# An antibody Fv against archaeal XseB

Target, an archaeal XseB protein or one domain of it: MMEADEMTFEESLRTLEQLVNELEMGNLELDRALEIYERAIALRDHCRKILDECDRRVRKMIETSEGIKKEDLIID

Starting Fv: VH: EVQLVESGGGLVQPGGSLRLSCAASGFPLYKTAIHWVRQAPGKGLEWVASISVDRGRQSYADSVKGRFTISADTSKNTAYLQMNSLRAEDTAVYYCAREVGFALGYWGQGTLVTVSS VL: DIQMTQSPSSLSASVGDRVTITCRASQSIYDFLAWYQQKPGKAPKLLIYSGDGLRSGVPSRFSGSRSGTDFTLTISSLQPEDFATYYCQQGYYRTGTFGQGTKVEIK

Modelled complex:
């Protein structure tokens, strides 16, 4: 797991897009391309972890909102 | 808590050899890249070498290539820098550092290597 | 080989001044640039990652920016604890080259 001072989702996605563009241009020597690919995979995995945590938080918010909506209907 | 502790520095004559250790704690060494960075007295930072254990990849600065070897022992959670054919210009404080994302987020306090007659 | 050309080599400034340090890469490194602070006798400390990302615990007066291959570290209002040497480093490849450093001194 990446540390608390790791890249944000937006930073990671922006960087991932840049690395993919570099790989698609096809100008890298094999060792360089492998290193860029490995970094891209790490960023993808990091983005996936962030999305999974966001999904868990959204599900929790929906459960809380279902309780809040019931109370809001009583008030309104 | 992440910690890196360097050891093995000292005084050595030109042409001699020295092995530096970087003991890591708070994280598994095999899941990250470890770097050696040196700083000659009164000078700037100079990257020396890196190792990515899980990918079996090492990289070296041109100034040390062929003389220095970076390695790791995952059972001891320790990285090493074997320095052979030492020269006066290798005199420096040697830091080990852990790569976090694409930067060096954790550093040891350094170990001094002095190469002098 | 990615060379990092850092400027100025040194500067003198007063508390409260706005300080700007630049670093130019010899080729595109995208946003893979870090800034470090180092005080005498201490290991470097990471301030900025990915060009503009502020590390947790670093004061917000520090900021990073990029224009092409030119990167800038800005200290918006210099404090007494900011007198130190600053380094940039490319993180594009694991052969992570440093700039030569910028010493920020009290005027």
């Amino acid at each position: 797991m990446m540390e608390a001072d790791e890249m944000t989702f937006e930073e990671s996605l922006r960087t991932l897009e840049q690395l993919v563009n570099e790989l698609e241009m096809g100008n890298l020597e094999l060792d360089r391309a492998l290193e860029i690919y490995e970094r891209a995979i790490a960023l993808r995995d990091h983005c996936r972890k962030i999305l999974d945590e966001c999904d868990r938080r959204v599900r929790k918010m929906i459960e809380t909102s279902e309780g809040i909506k019931k109370e809001d209907l009583i008030i309104d | 808590e992440v910690q890196l502790v360097e050891s093995g520095g000292g005084l050595v004559q030109p042409g001699g050899s020295l092995r530096l250790s970087c003991a890591a704690s708070g994280f598994p060494l095999y899941k990250t890249a470890i770097h050696w960075v040196r700083q000659a007295p009164g000078k700037g930072l100079e990257w020396v070498a890196s190792i990515s254990v899980d990918r079996g990849r090492q990289s070296y600065a041109d100034s040390v290539k062929g003389r220095f070897t970076i390695s790791a022992d995952t059972s001891k959670n320790t990285a090493y820098l074997q320095m052979n054919s030492l020269r006066a210009e290798d005199t420096a404080v040697y830091y080990c550092a852990r790569e976090v994302g694409f930067a060096l987020g954790y550093w040891g306090q350094g170990t001094l290597v002095t190469v002098s007659s | 080989d990615i060379q990092m050309t850092q400027s100025p080599s040194s500067l003198s400034a007063s508390v409260g001044d706005r300080v700007t340090i630049t670093c130019r890469a010899s080729q595109s490194i995208y946003d893979f640039l870090a800034w470090y602070q180092q005080k005498p006798g201490k290991a470097p400390k990471l301030l900025i990652y990915s060009g503009d990302g502020l590390r947790s615990g670093v004061p917000s007066r520090f900021s990073g920016s990029r224009s092409g291959t030119d990167f800038t570290l800005t200290i918006s209002s210099l404090q007494p604890e900011d007198f130190a040497t600053y380094y940039c480093q490319q993180g594009y490849y694991r052969t992570g080259t440093f700039g030569q450093g910028t010493k920020v001194e009290i005027k």

The site combined an acidic N-terminal loop, M1 to T8, with helical surfaces spanning E11 to E22 and D31 to L43. At the start, CDR-H3 lay against the loop, CDR-L1 along T15 to E22, and CDR-L3 near R32 to R39.

Binder residues carry the prefix H: (heavy) or L: (light) and are numbered sequentially along each chain; target residues have no prefix. Each mutant was compared with the parent, the best design up to that point. Nothing was measured: all structures were modelled, and every statement about binding rests on a prediction.

## 1. L:R94K

L:R94K was predicted to be harmful. In CDR-L3, the arginine had made a salt bridge with E38 and a backbone hydrogen bond to E35, while the mutant could not be placed reliably. Lysine keeps the charge, so arginine's reach or its broad guanidinium group may have mattered. The parent stayed.

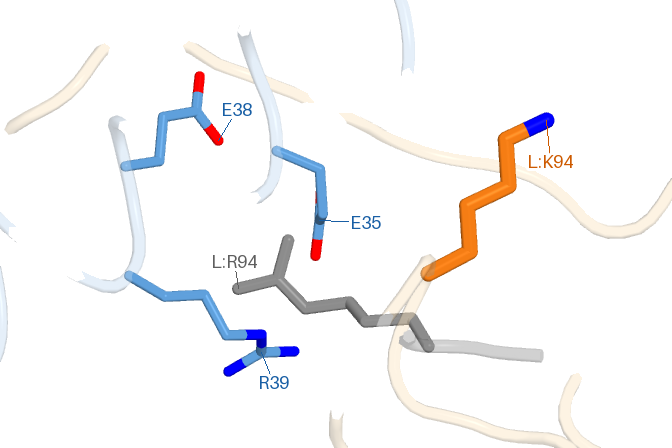
L:R94K beside E35, E38 and R39, with the old side chain in gray, the new one in orange and target residues in blue. Here and below, any dashes link polar atoms that lie close in one sampled model; the text follows the consensus of the predictions, so the two can differ.

## 2. H:T32V

With H:T32V in CDR-H1, computed binding went up. Threonine had no consistent target contact, whereas valine packed against M2. Exchanging a hydroxyl for a methyl at nearly the same size probably suited the nonpolar methionine. H:F102 also gained contact with A4, and H:Y106 a hydrogen bond to E6. This mutant became the parent.

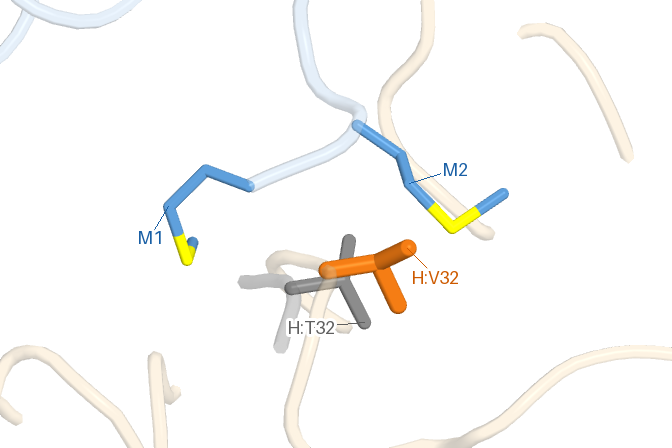
H:T32V with M1 and M2.

## 3. H:P28L, H:G101A, L:D31E and L:F32Y

Together, H:P28L, H:G101A, L:D31E and L:F32Y gave a large predicted loss and were dropped. In the parent, H:P28 touched M2, H:G101 bonded backbone to backbone with E3, L:D31 engaged R14 and Q18, and L:F32 rested on T15 and L19. The mutant had no dependable pose, and no single substitution could be blamed.

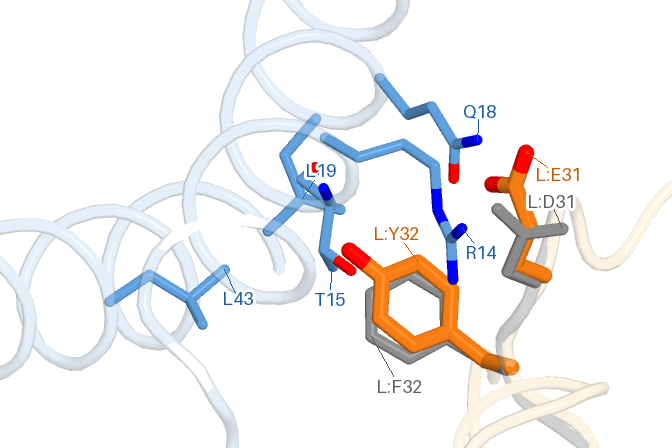
L:F32Y and L:D31E laid onto the parent's pose, near R14, T15, Q18 and L19.

## 4. L:Y30L

Computed binding rose sharply with L:Y30L, which was carried forward. In CDR-L1, leucine kept tyrosine's packing against Q18 and E22 but gave up its hydrogen bond to E22. Across the interface, new backbone hydrogen bonds joined H:G101 to D5 and H:F102 to E3. The smaller side chain may have let the Fv settle more closely against the target's loop.

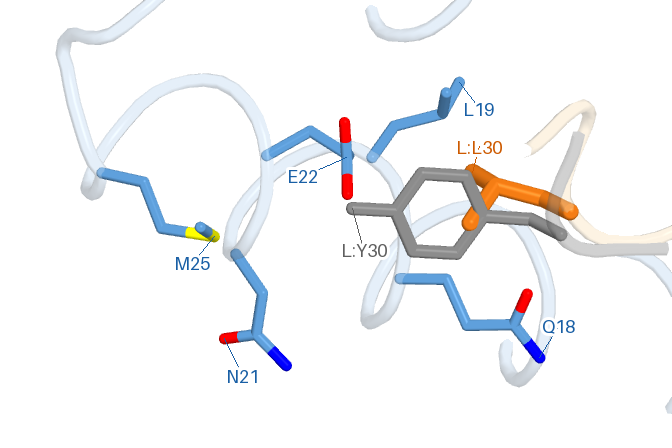
L:Y30L with Q18, L19, N21, E22 and M25.

## 5. H:D54K

H:D54K brought a predicted loss, so the parent was kept. The CDR-H2 aspartate had packed against M1, which lysine only grazed. H:R55 also lost M1, H:P28 lost M2, and the backbone bond between H:K31 and M2 disappeared. This wider loosening at the N-terminus may have mattered more than the charge reversal itself.

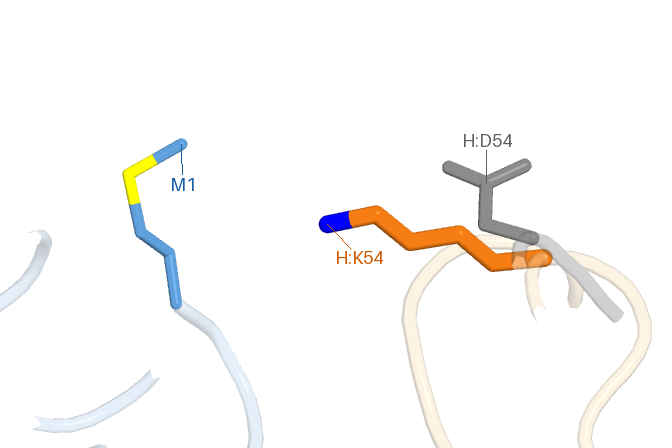
H:D54K beside M1.

## 6. H:K31D

Computed binding fell steeply with H:K31D, and it was discarded. The CDR-H1 lysine had held M2 through packing and a backbone hydrogen bond, but aspartate made no lasting contact. The pose moved, and H:P28 and H:V32 lost M2 as well. New salt bridges, including those from H:R98 to E3 and E6, did not compensate. A short, negative side chain plausibly fitted poorly beside this acidic loop.

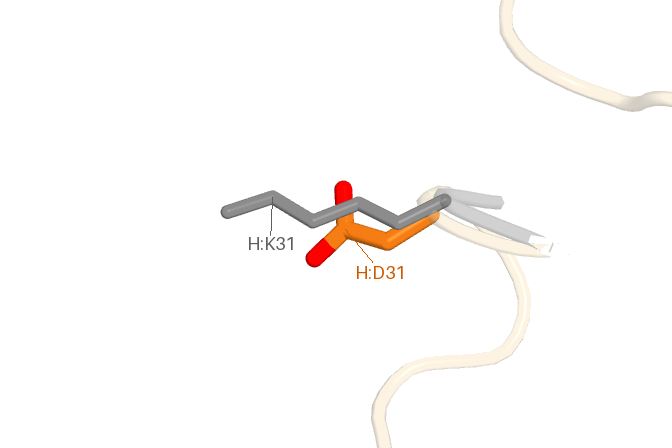
H:K31D with the parent laid onto the mutant's pose, where no target residue was near enough to draw.

## 7. H:R98N, L:L30I, L:D31Q and L:Y92R

The combination of H:R98N, L:L30I, L:D31Q and L:Y92R was predicted to be very harmful and was not kept. H:R98 had paired with D5, L:L30 had packed against Q18 and E22, L:D31 had bonded to Q18, and L:Y92 had contacted E22, I36 and R39. Without a credible pose for the mutant, the cause remained unresolved.

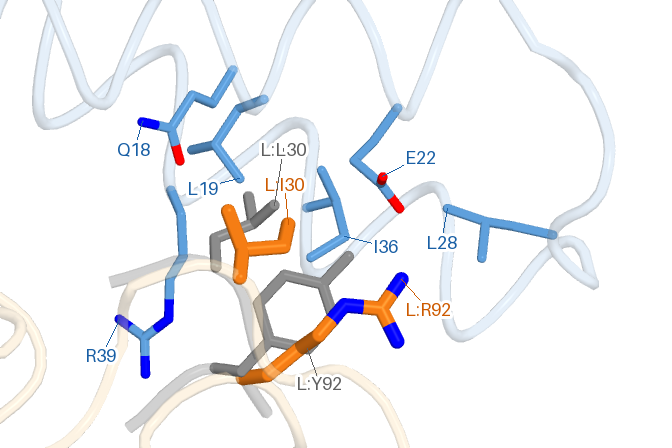
L:Y92R and L:L30I laid onto the parent's pose, near Q18, E22, I36 and R39.

## 8. H:A33S, H:G101A, L:G91S and L:Y93S

Together, H:A33S, H:G101A, L:G91S and L:Y93S gave a predicted gain and formed the new parent. H:S33 hydrogen-bonded to E3, which alanine had scarcely reached. H:A101 kept glycine's backbone bonds to E3 and D5 and added packing against M7, while L:S91 kept the backbone bond to R39.

L:S93 gave up tyrosine's packing against R32, E35 and I36, but its neighbors gained: L:Y92 bonded to R32, and L:R94 paired with the target's D31. The contacts of H:P28 with M2 and H:D54 with M1 faded. No substitution could be credited alone, though H:G101A, also present in mutant 3, was evidently acceptable in this setting.

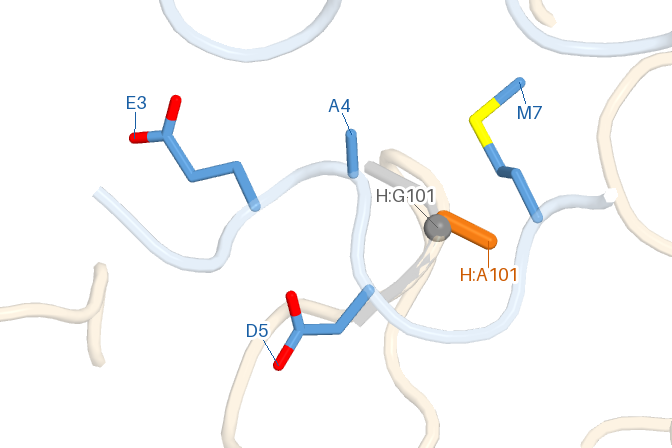
H:G101A with E3, A4, D5 and M7.

## 9. L:G53R

Computed binding went down with L:G53R, leaving the parent in place. The CDR-L2 glycine had only brushed E11. Arginine formed a salt bridge with it, but also came close to the positive R14, and L:Y49 lost its packing against M7. Those costs may have outweighed the new ion pair.

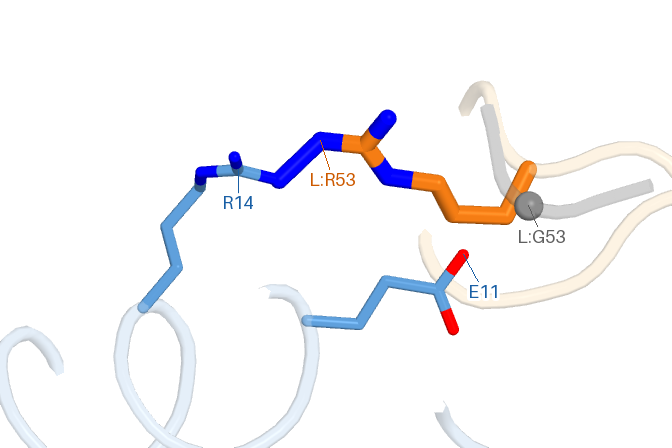
L:G53R with E11 and R14.

## 10. H:P28L, H:D54M, H:A101I and L:R94N

A large predicted loss followed from H:P28L, H:D54M, H:A101I and L:R94N, and the set was rejected. H:L28 and H:M54 made no stable target contact. H:I101 touched M7 and H46 but lacked alanine's backbone bonds to E3 and D5. L:N94 bonded to R39 while forfeiting the salt bridges to D31, E35 and E38. The pose shifted, and H:K31 and H:V32 released M2. Any of these losses could have contributed.

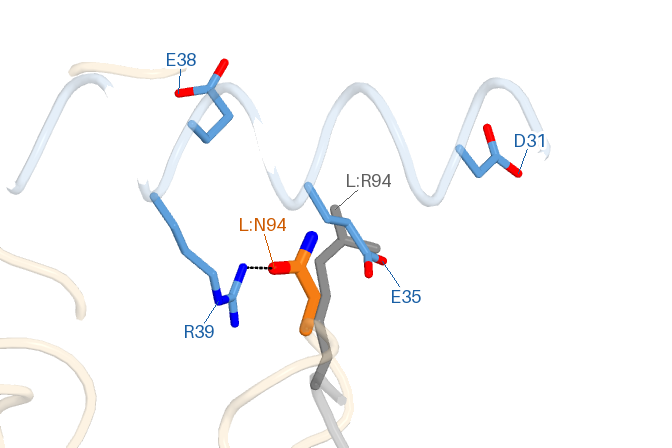
L:R94N with the target's D31, E35, E38 and R39.

## 11. H:E99S

H:E99S was predicted to be harmless but no better, and the parent stood. The CDR-H3 glutamate had packed against E3 despite their like charges, whereas serine made only glancing contact with M2 and E3. Relieved repulsion and lost packing may have cancelled out.

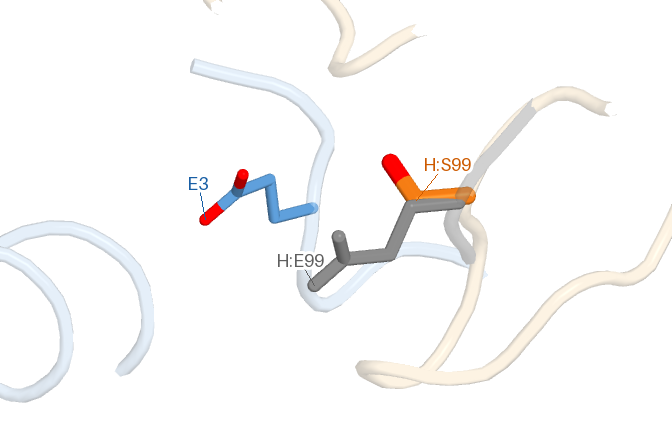
H:E99S beside E3.

## 12. H:D54K

On this parent, H:D54K left computed binding about level and was not adopted. Lysine packed against M1, which aspartate now hardly reached, while H:S33 lost its hydrogen bond to E3. The difference from mutant 5 suggested a dependence on context: this parent had already shed some of the N-terminal contacts lost there.

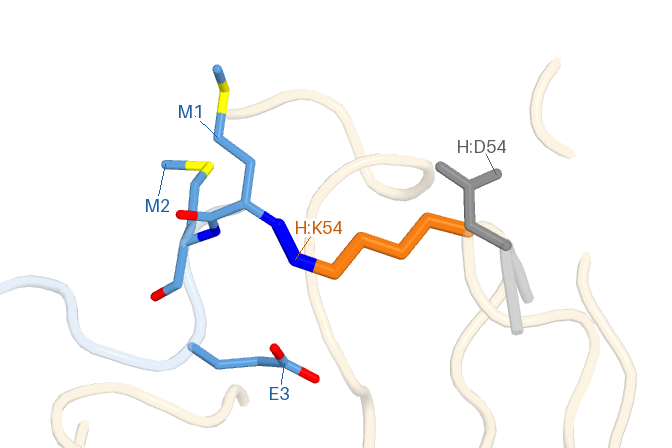
H:D54K with M1, M2 and E3.

## 13. L:Y92F

L:Y92F made little difference to computed binding, so tyrosine stayed. Removing the hydroxyl ended the side-chain hydrogen bonds to E22 and R32, and packing against E22 went too. Packing against R32 and the backbone bonds to R32 and R39 survived. The hydroxyl therefore appeared dispensable.

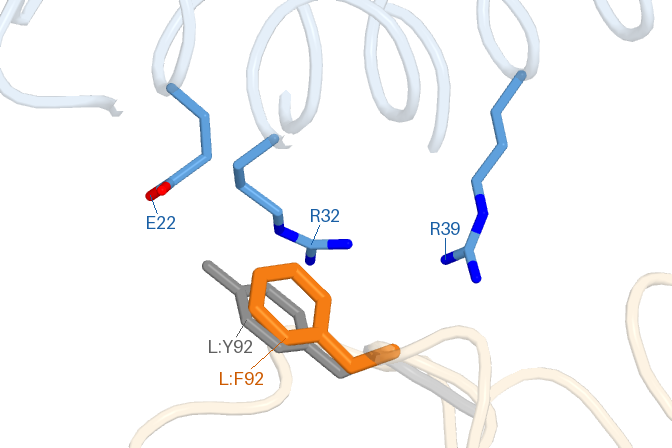
L:Y92F with E22, R32 and R39.

## 14. L:S93T

Computed binding held steady with L:S93T, and the parent was retained. Like serine, threonine merely skimmed R32, E35 and R39, so the extra methyl apparently found little to pack against.

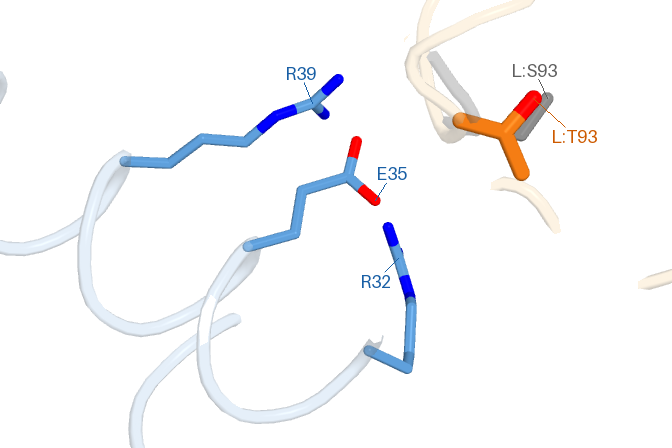
L:S93T with R32, E35 and R39.

## 15. L:Y92D

L:Y92D was predicted to be neutral and was not taken forward. Aspartate replaced tyrosine's side-chain contacts to E22 and R32 with salt bridges to R32 and R39, again keeping the backbone bonds to both arginines. With mutant 13, this suggested that the main chain mattered most here, or that ion pairs could stand in for the ring.

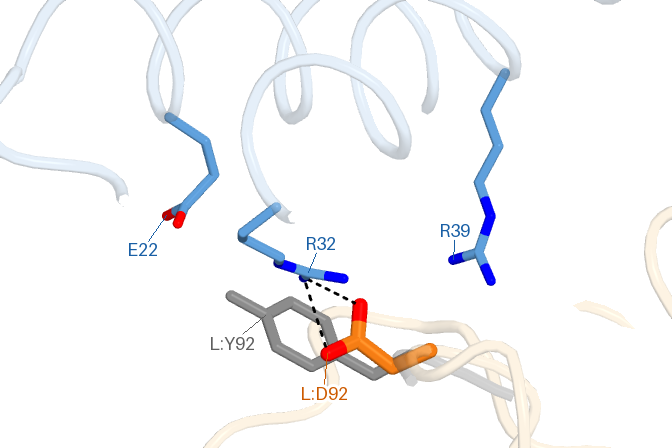
L:Y92D with E22, R32 and R39.

## 16. H:R98D, H:Y106N, L:F32W and L:S91E

With H:R98D, H:Y106N, L:F32W and L:S91E, computed binding dropped far below the parent's. The heavy-chain substitutions removed the salt bridge to D5 and the hydrogen bond to E6. L:W32 kept its packing and added a bond to Q18, and L:E91 kept the backbone bond to R39. Elsewhere, H:V32 lost M2 and L:Y92 lost its backbone bond to R39. A weaker grip on the acidic loop was a plausible cause, though it was not isolated, and the parent stayed.

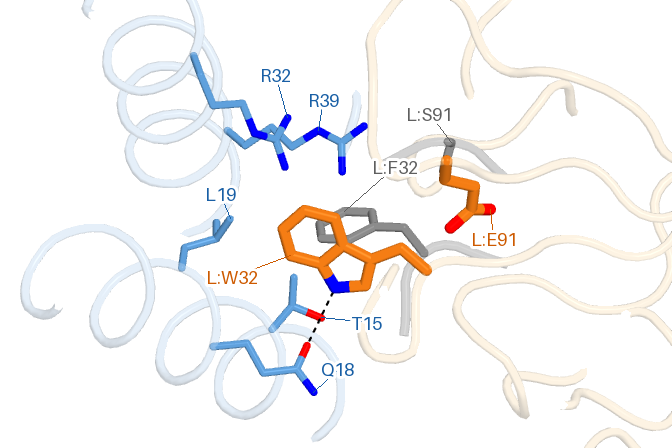
L:F32W and L:S91E with T15, Q18, L19, R32 and R39.

## The final design

The best design was mutant 8, carrying H:T32V, H:A33S, H:G101A, L:Y30L, L:G91S and L:Y93S. It represented a large predicted gain over the start, with moderate confidence in the modelled interface.

Final Fv: VH: EVQLVESGGGLVQPGGSLRLSCAASGFPLYKVSIHWVRQAPGKGLEWVASISVDRGRQSYADSVKGRFTISADTSKNTAYLQMNSLRAEDTAVYYCAREVAFALGYWGQGTLVTVSS VL: DIQMTQSPSSLSASVGDRVTITCRASQSILDFLAWYQQKPGKAPKLLIYSGDGLRSGVPSRFSGSRSGTDFTLTISSLQPEDFATYYCQQSYSRTGTFGQGTKVEIK

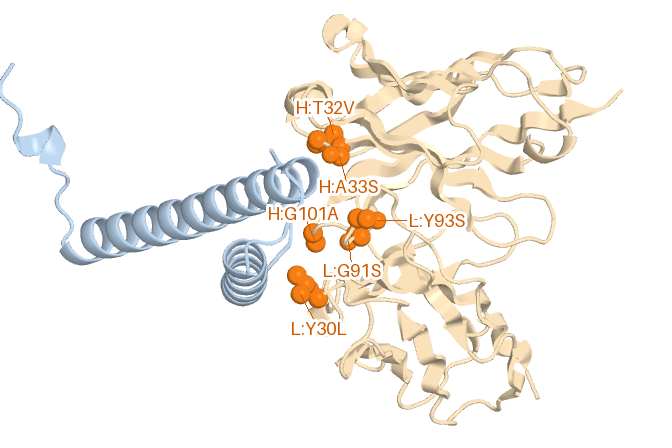
The final complex, with the target in pale blue, the binder in pale orange and side chains differing from the start as orange spheres.

## What XseB wants from a binder

The predictions favored a close hold on the N-terminal loop. Lysine at H:31 and valine at H:32 covered M2. The backbone of H:101 and H:102 paired with E3 and D5, with a small residue at H:101 and phenylalanine at H:102 reaching M7, R39 and L43. H:S33, H:R98 and H:Y106 bonded to the loop's acidic side chains, although none was tested alone.

On the helices, the predictions favored leucine over tyrosine at L:30, against Q18, and arginine at L:94, facing D31, E35 and E38. The best design also kept L:D31 beside R14 and L:F32 on T15 and L19. L:92 accepted an aromatic or acidic side chain with its backbone bonds intact, L:93 accepted serine or threonine, and H:99 tolerated serine.

The predictions argued against aspartate at H:31, lysine at L:94 and arginine at L:53, next to R14, while lysine at H:54 was neutral at best. Added salt bridges did not ensure a predicted gain, and mutants that loosened the hold on M2 at H:31 or H:32 consistently fared worse.